# Designing a minibinder against HlyU, mutation by mutation

A phenylalanine sits just a few residues from the start of our target, one of three crowded into a short helix. The target is the transcriptional activator HlyU from an unclassified Anderseniella, possibly just one domain of it, and the binder is a helical miniprotein of 83 residues.

The target sequence: MSGFFSKLFGGGGEKSAPAFETETYKGYVIEPRPKGTSGTYNIAGSIRKDGDPDGPSHDFIRADTFTSTEEAARFSIIKAKQIIDQQGDRLLK

The starting binder: SAEIEAIKDLFLDFANANEKEIISLLKKAKKGGKKERREIKRILIRRFLKYVKLYAEGFSPRNILRVAEEMSETAMERFFALQ

Predicted starting complex, target first:
Amino acid sequence: MSGFFSKLFGGGGEKSAPAFETETYKGYVIEPRPKGTSGTYNIAGSIRKDGDPDGPSHDFIRADTFTSTEEAARFSIIKAKQIIDQQGDRLLK
Amino acid sequence: SAEIEAIKDLFLDFANANEKEIISLLKKAKKGGKKERREIKRILIRRFLKYVKLYAEGFSPRNILRVAEEMSETAMERFFALQ
């Protein structure tokens, strides 16, 4: 999702790839987007309302790292579910 | 470092999620003097720190503050250069 500030800071490159399956949880779609290089990947992702792909998203990233992008993606989903459970209706407001 | 880069990405997420409000602040800073610009920079830093508390965990507070200062200053500099 590039925007005005992504362009202002030099177009940040497209690091998020749809290489990982999304998961639906309690009416939300979770997109894992682990970030990193060379065997050090932070868990990260976005959460948006199911059926509203152009709507707002809740983005997150954690300092926790993994050596595998697949493992980082799995834990990104786990963390996203915790965020959904903690925030409820406030998540996308 | 990887942590610094991750926090910079988080700043971009914050800025894009609040694009209209931050552009409005930057326009005010562009019209104002040094005092107004300093105040707007502090507002940007404060809002980013609140965003970090909601969305991020486990990053060094020192690195968060360093990135907040650096990215807020850069945002103003580049926005002012846009003409």

Every structure and binding outcome we will look at was computed, and none was measured. The starting design had no reliable pose on the target. Each trial mutated the binder that was leading at the time, which I will call the running best.

## Trial 1: L10→Y and F11→I

The short version for L10→Y and F11→I, in the binder's first helix: no predicted change in binding. One position gained an aromatic ring and its neighbour lost one. The binder found no convincing placement before or after, so there were no contacts to interpret, and the starting design stayed.

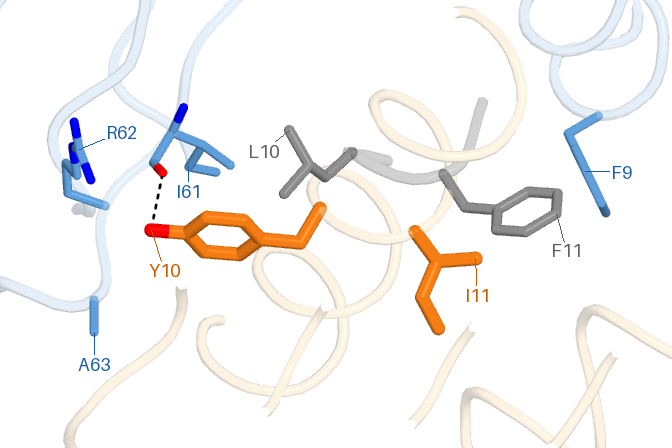
L10→Y and F11→I with target F9, I61, R62 and A63; in the close-ups, old side chains are gray, new ones orange and target residues blue. These views use one predicted model apiece and draw its polar contacts as dashes; the text counts only contacts that most of the models share.

## Trial 2: Y55→H

Relative to the running best, Y55→H in the second helix was predicted to bind better, and it was carried forward. A credible pose now emerged. The histidine hydrogen-bonded to the backbone of target D59, while its own backbone bonded to the backbone of target I61 and to R62. Perhaps the smaller polar ring fitted against this strand's edge where tyrosine could not.

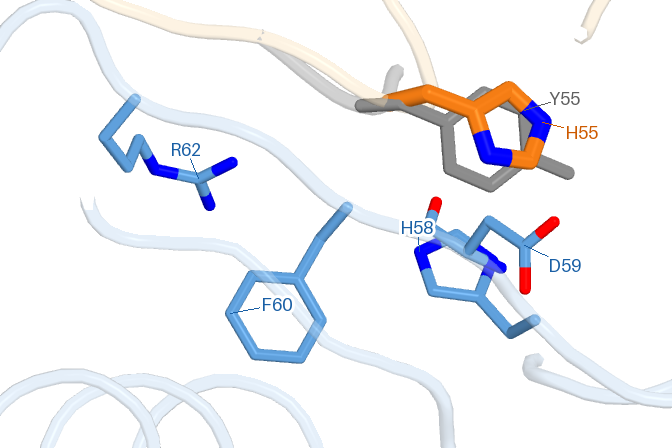
Y55→H with target H58, D59, F60 and R62.

## Trial 3: N16→E and E19→M

As for N16→E and E19→M, both in the first helix, the binder ended up with about the same predicted binding, and neither was kept. The asparagine had hydrogen-bonded to target S6 and the backbone of F5; glutamate reached the backbone from G3 through S6. Methionine still lay against target F4 and F5 but lost the hydrogen bond to F4's backbone. Gain and loss may have cancelled.

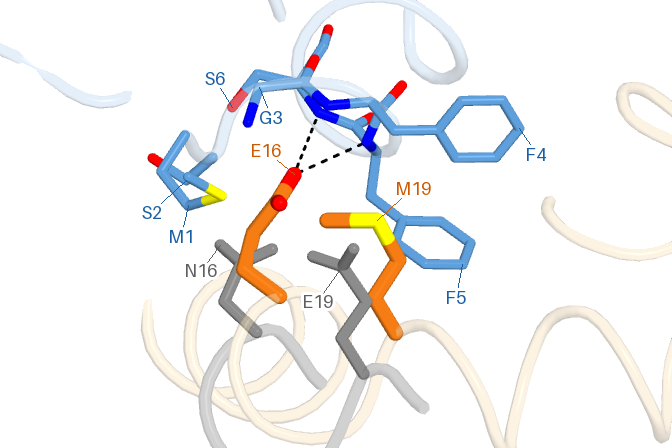
N16→E and E19→M with target residues M1 through S6.

## Trial 4: E57→D

The short version for E57→D, in the loop after the second helix: binding was modelled as essentially unchanged, so glutamate stayed. The shorter acid no longer rested against target R62, but kept the salt bridge to it, along with the backbone hydrogen bonds to target I61 and A63. The extra reach apparently mattered little.

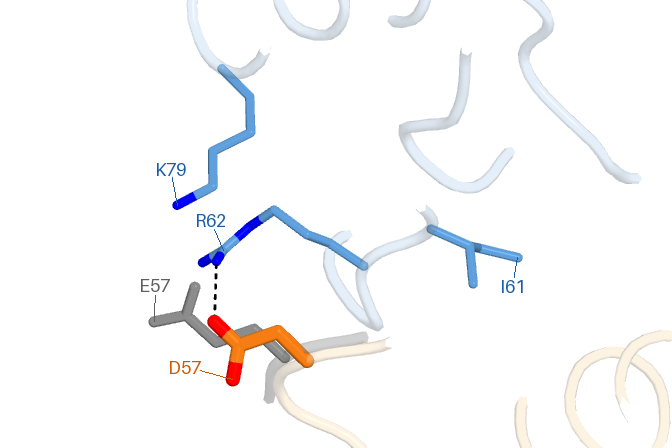
E57→D with target I61, R62 and K79.

## Trial 5: E19→P and A56→V

Relative to the running best, E19→P in the first helix with A56→V in the loop was expected to bind worse, and the pair was dropped. The pose became unreliable. Binder E19 had touched target F4 and F5 and bonded to F4's backbone, while A56 had only grazed target I61 and R62. Since methionine had been tolerated at 19, I suspect proline disrupted the helix, though the bulkier valine could share the blame.

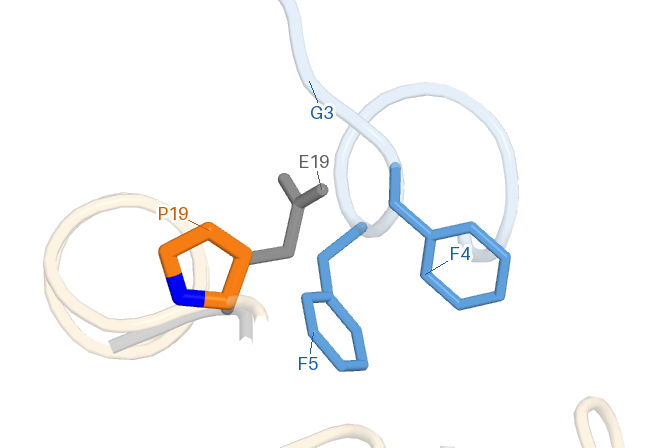
E19→P laid onto the earlier design's pose, with target G3, F4 and F5.

## Trial 6: A15→Y and E57→S

As for A15→Y in the first helix and E57→S in the loop, predicted binding came out much as before, and we kept neither. Tyrosine leaned on target F5, as alanine had. Serine traded the salt bridge with target R62 for a hydrogen bond and preserved the backbone pairing. Additional contacts elsewhere, including a salt bridge from binder D9 to target K15, brought no net benefit.

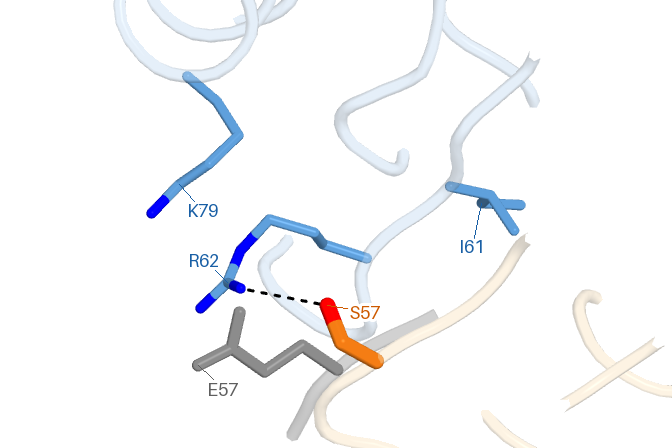
E57→S with target I61, R62 and K79.

## Trial 7: T74→F and A75→V

The short version for T74→F and A75→V, in the third helix: no real shift in computed binding, and no new running best. Both positions touched target F9 before and after, and valine also reached F5. Binder F11 and L12 joined this hydrophobic cluster, but binder R78 lost its hydrogen bond to F9's backbone. Extra bulk here seemed tolerable without being useful.

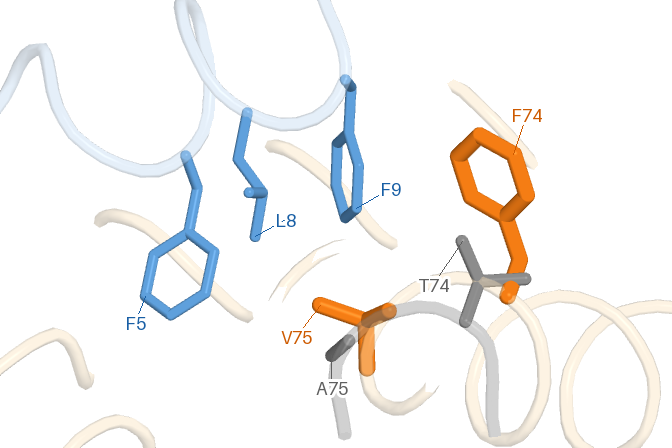
T74→F and A75→V with target F5, L8 and F9.

## Trial 8: D13→P

Relative to the running best, D13→P in the first helix was predicted to bind far worse, and it was discarded. The aspartate had formed a salt bridge with target K35; with proline, no dependable pose remained. Proline removes the charge and also lacks the amide hydrogen a helix needs, so either loss could have been responsible.

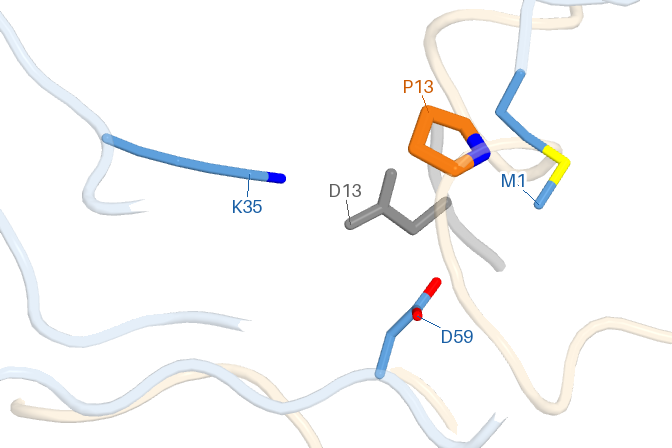
D13→P laid onto the earlier design's pose, with target M1, K35 and D59.

## Trial 9: D13→E and R78→K

As for D13→E in the first helix and R78→K in the third, the binder was modelled as binding about equally well, so both were set aside. Glutamate kept the salt bridge to target K35 and added one to R33, but came close to the like charge of target D59. Lysine still lay against target L8 and F9, without arginine's hydrogen bonds to their backbone.

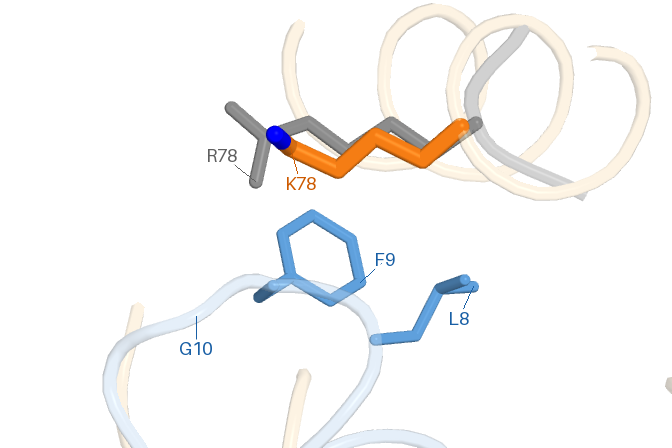
R78→K with target L8, F9 and G10.

## Trial 10: E57→S

The short version for E57→S, now alone in the loop: again no predicted change, and glutamate remained. A hydrogen bond replaced the salt bridge and packing with target R62, while the backbone bonds to target I61 and A63 persisted. Glutamate, aspartate and serine had all fared alike, suggesting that this position worked mainly through its backbone.

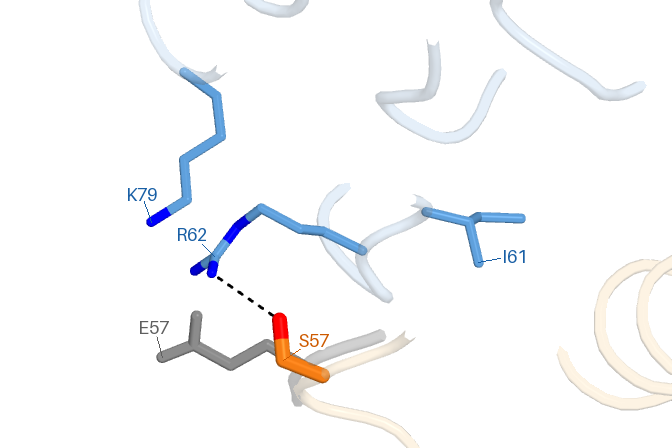
E57→S with target I61, R62 and K79.

## Trial 11: L54→F and R78→H

Relative to the running best, L54→F in the second helix with R78→H in the third was expected to bind about the same, and neither was adopted. Phenylalanine settled against target H58, which leucine had only brushed. Histidine kept the packing and backbone hydrogen bond with target L8 but lost both with F9. Arginine at 78 looked replaceable, although it was never changed alone.

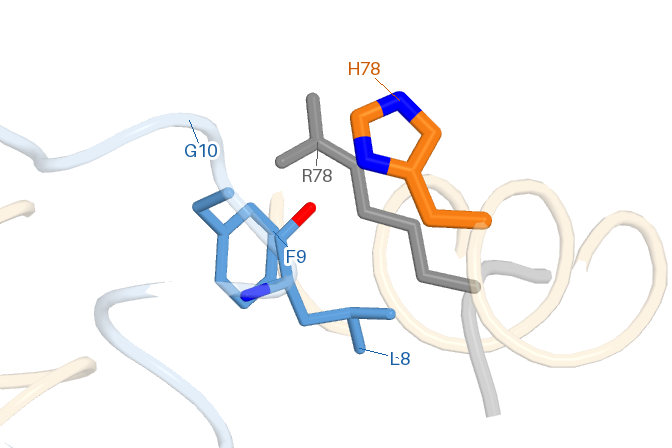
R78→H with target L8, F9 and G10.

## Trial 12: L10→F and N16→D

As for L10→F and N16→D, both in the first helix, the binder ended up with far better predicted binding and became the running best. Leucine had touched only target I61, whereas phenylalanine spread across D59, F60 and I61. Aspartate kept asparagine's hydrogen bonds to target F5 and S6 and added the backbones of F4 and S6. Binder D9 also came to rest on target K35.

An acid suits the start of a helix, where backbone amides lack partners, and a broad ring can cover a strand's surface. Still, neither mutation was isolated, and similar changes had brought no gain in other company: glutamate at 16, and tyrosine at 10 before there was a pose.

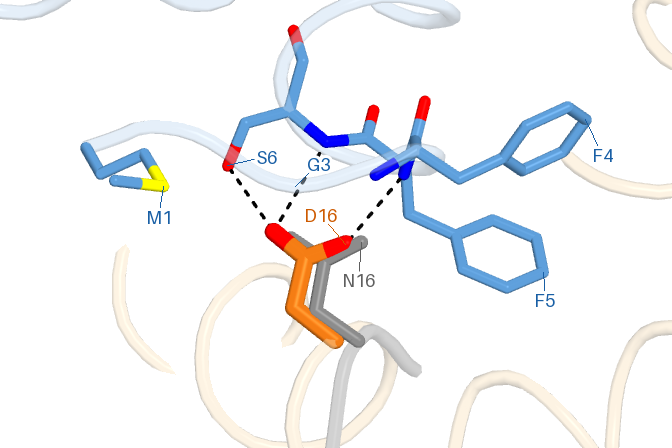
N16→D with target M1, G3, F4, F5 and S6.

## Trial 13: D16→S and I22→Y

The short version for D16→S and I22→Y, in the first helix: weaker predicted binding, so the pair was rejected. Serine lost aspartate's hydrogen bonds to the target helix and scarcely reached F5. Tyrosine touched target F5 as isoleucine had, while binder E19 stopped packing against target F4. Serine was plausibly too short to cap the helix as asparagine and the acids had, but tyrosine may have contributed.

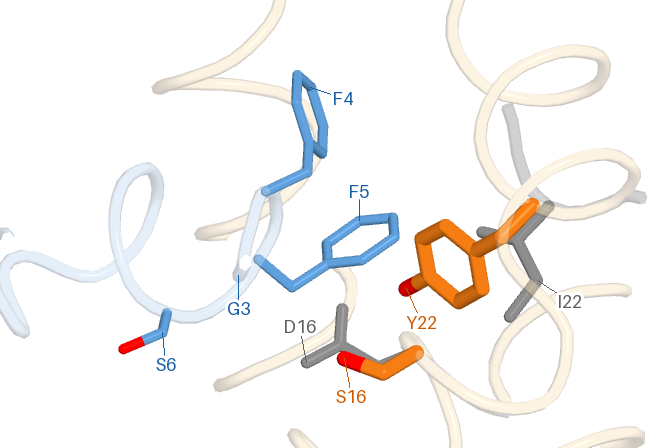
D16→S and I22→Y with target G3, F4, F5 and S6.

## Trial 14: D9→R and I23→V

Relative to the running best, D9→R with I23→V, again in the first helix, was computed to bind far worse, and both were dropped. Aspartate had rested on target K35; arginine merely skimmed K35 and G36. Valine retained isoleucine's contacts with target F4 and F5. Binder D13 lost its salt bridge to K35, and binder E19 its hydrogen bond to F4's backbone. Repulsion between arginine and lysine is a reasonable explanation, though valine was not tested separately.

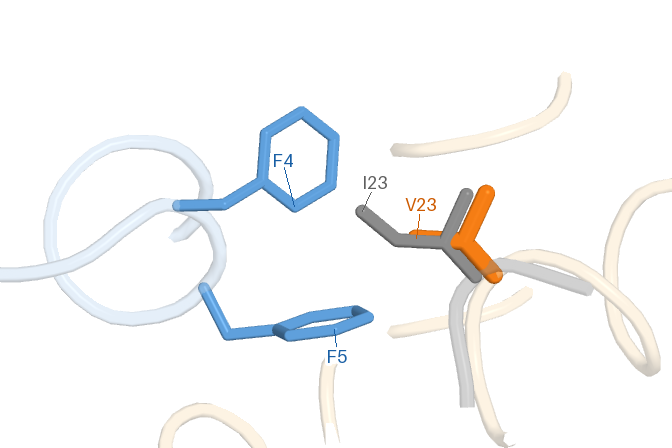
I23→V with target F4 and F5.

## Trial 15: Y51→R

As for Y51→R in the second helix, predicted binding fell a long way, and tyrosine stayed. Both side chains made only glancing contact with target D59, and arginine formed no salt bridge there. The contacts did not explain the drop; the ring may have supported the binder's own fold.

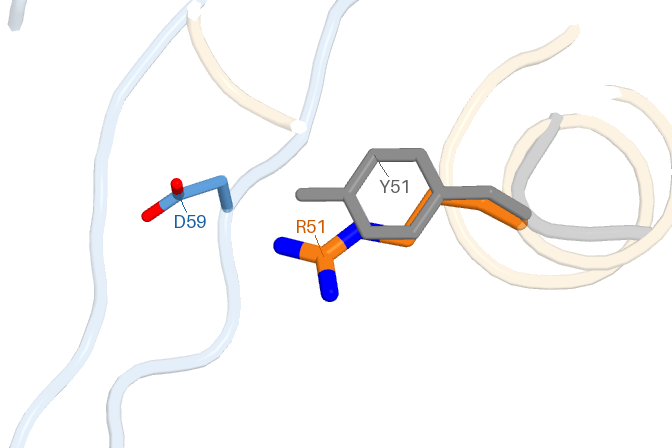
Y51→R with target D59.

## Trial 16: E5→Y and L54→E

The short version for E5→Y in the first helix and L54→E in the second: better predicted binding, and both were carried forward. Position 5 had made no lasting contact, but tyrosine lay against target G36 and T37, where glycine's lack of a side chain can leave room for a ring. Glutamate at 54, like leucine, hardly touched target H58. Binder A6 also met target N42, and binder D9 formed a salt bridge with target K35. The new contacts point toward tyrosine, but the two mutations were never separated.

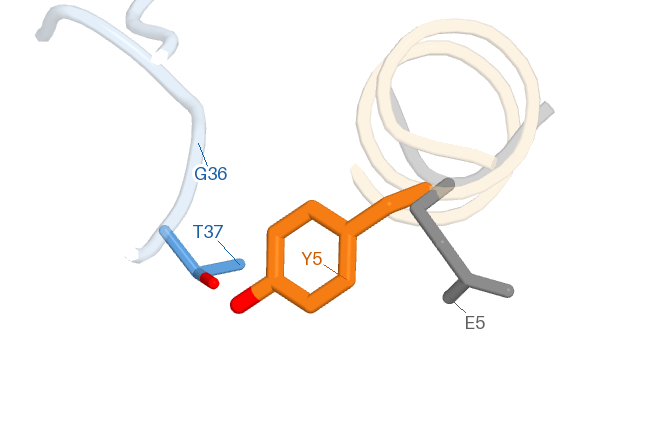
E5→Y with target G36 and T37.

## What this target wants from a binder

That last design was the best overall, with a confidently modelled interface and far better predicted binding than the start. It carried E5→Y, L10→F, N16→D, L54→E and Y55→H.

The final binder: SAEIYAIKDFFLDFADANEKEIISLLKKAKKGGKKERREIKRILIRRFLKYVKEHAEGFSPRNILRVAEEMSETAMERFFALQ

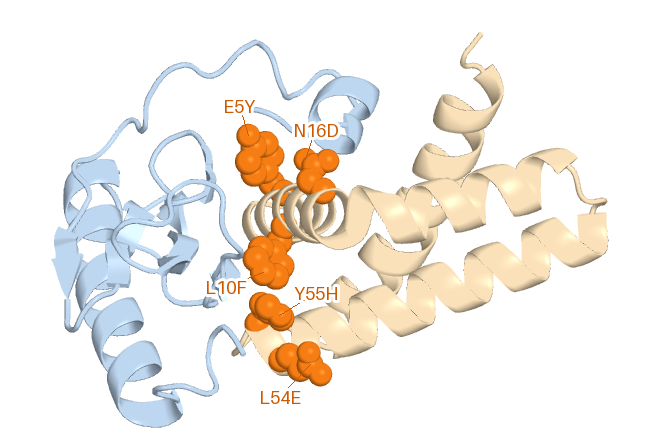
The whole final complex, with the target pale blue, the binder pale orange and side chains that differ from the start as orange spheres.

At the target's opening helix, the predictions favor a hydrophobic cradle for F4, F5, L8 and F9, supplied here by binder residues including L12, I22, I23, L26, M71, F79 and L82. They also favor a hydrogen-bond acceptor at binder position 16 to cap that helix, with aspartate in the best designs.

Along target H58 to A63, they favor histidine at binder position 55, the only improvement traced to a single mutation, and phenylalanine at 10. Position 57 should keep its backbone pairing but accepted several polar side chains. Tyrosine is worth keeping at 51, where it finally hydrogen-bonded to target D59. Near target K35 to T37, the favored arrangement is acids at binder positions 9 and 13 and tyrosine at 5.

The predictions argue against proline in the first helix and arginine at 51 and, less certainly because they came in pairs, against arginine at 9 and serine at 16. Simply adding bulk around the target's phenylalanines brought no predicted gain.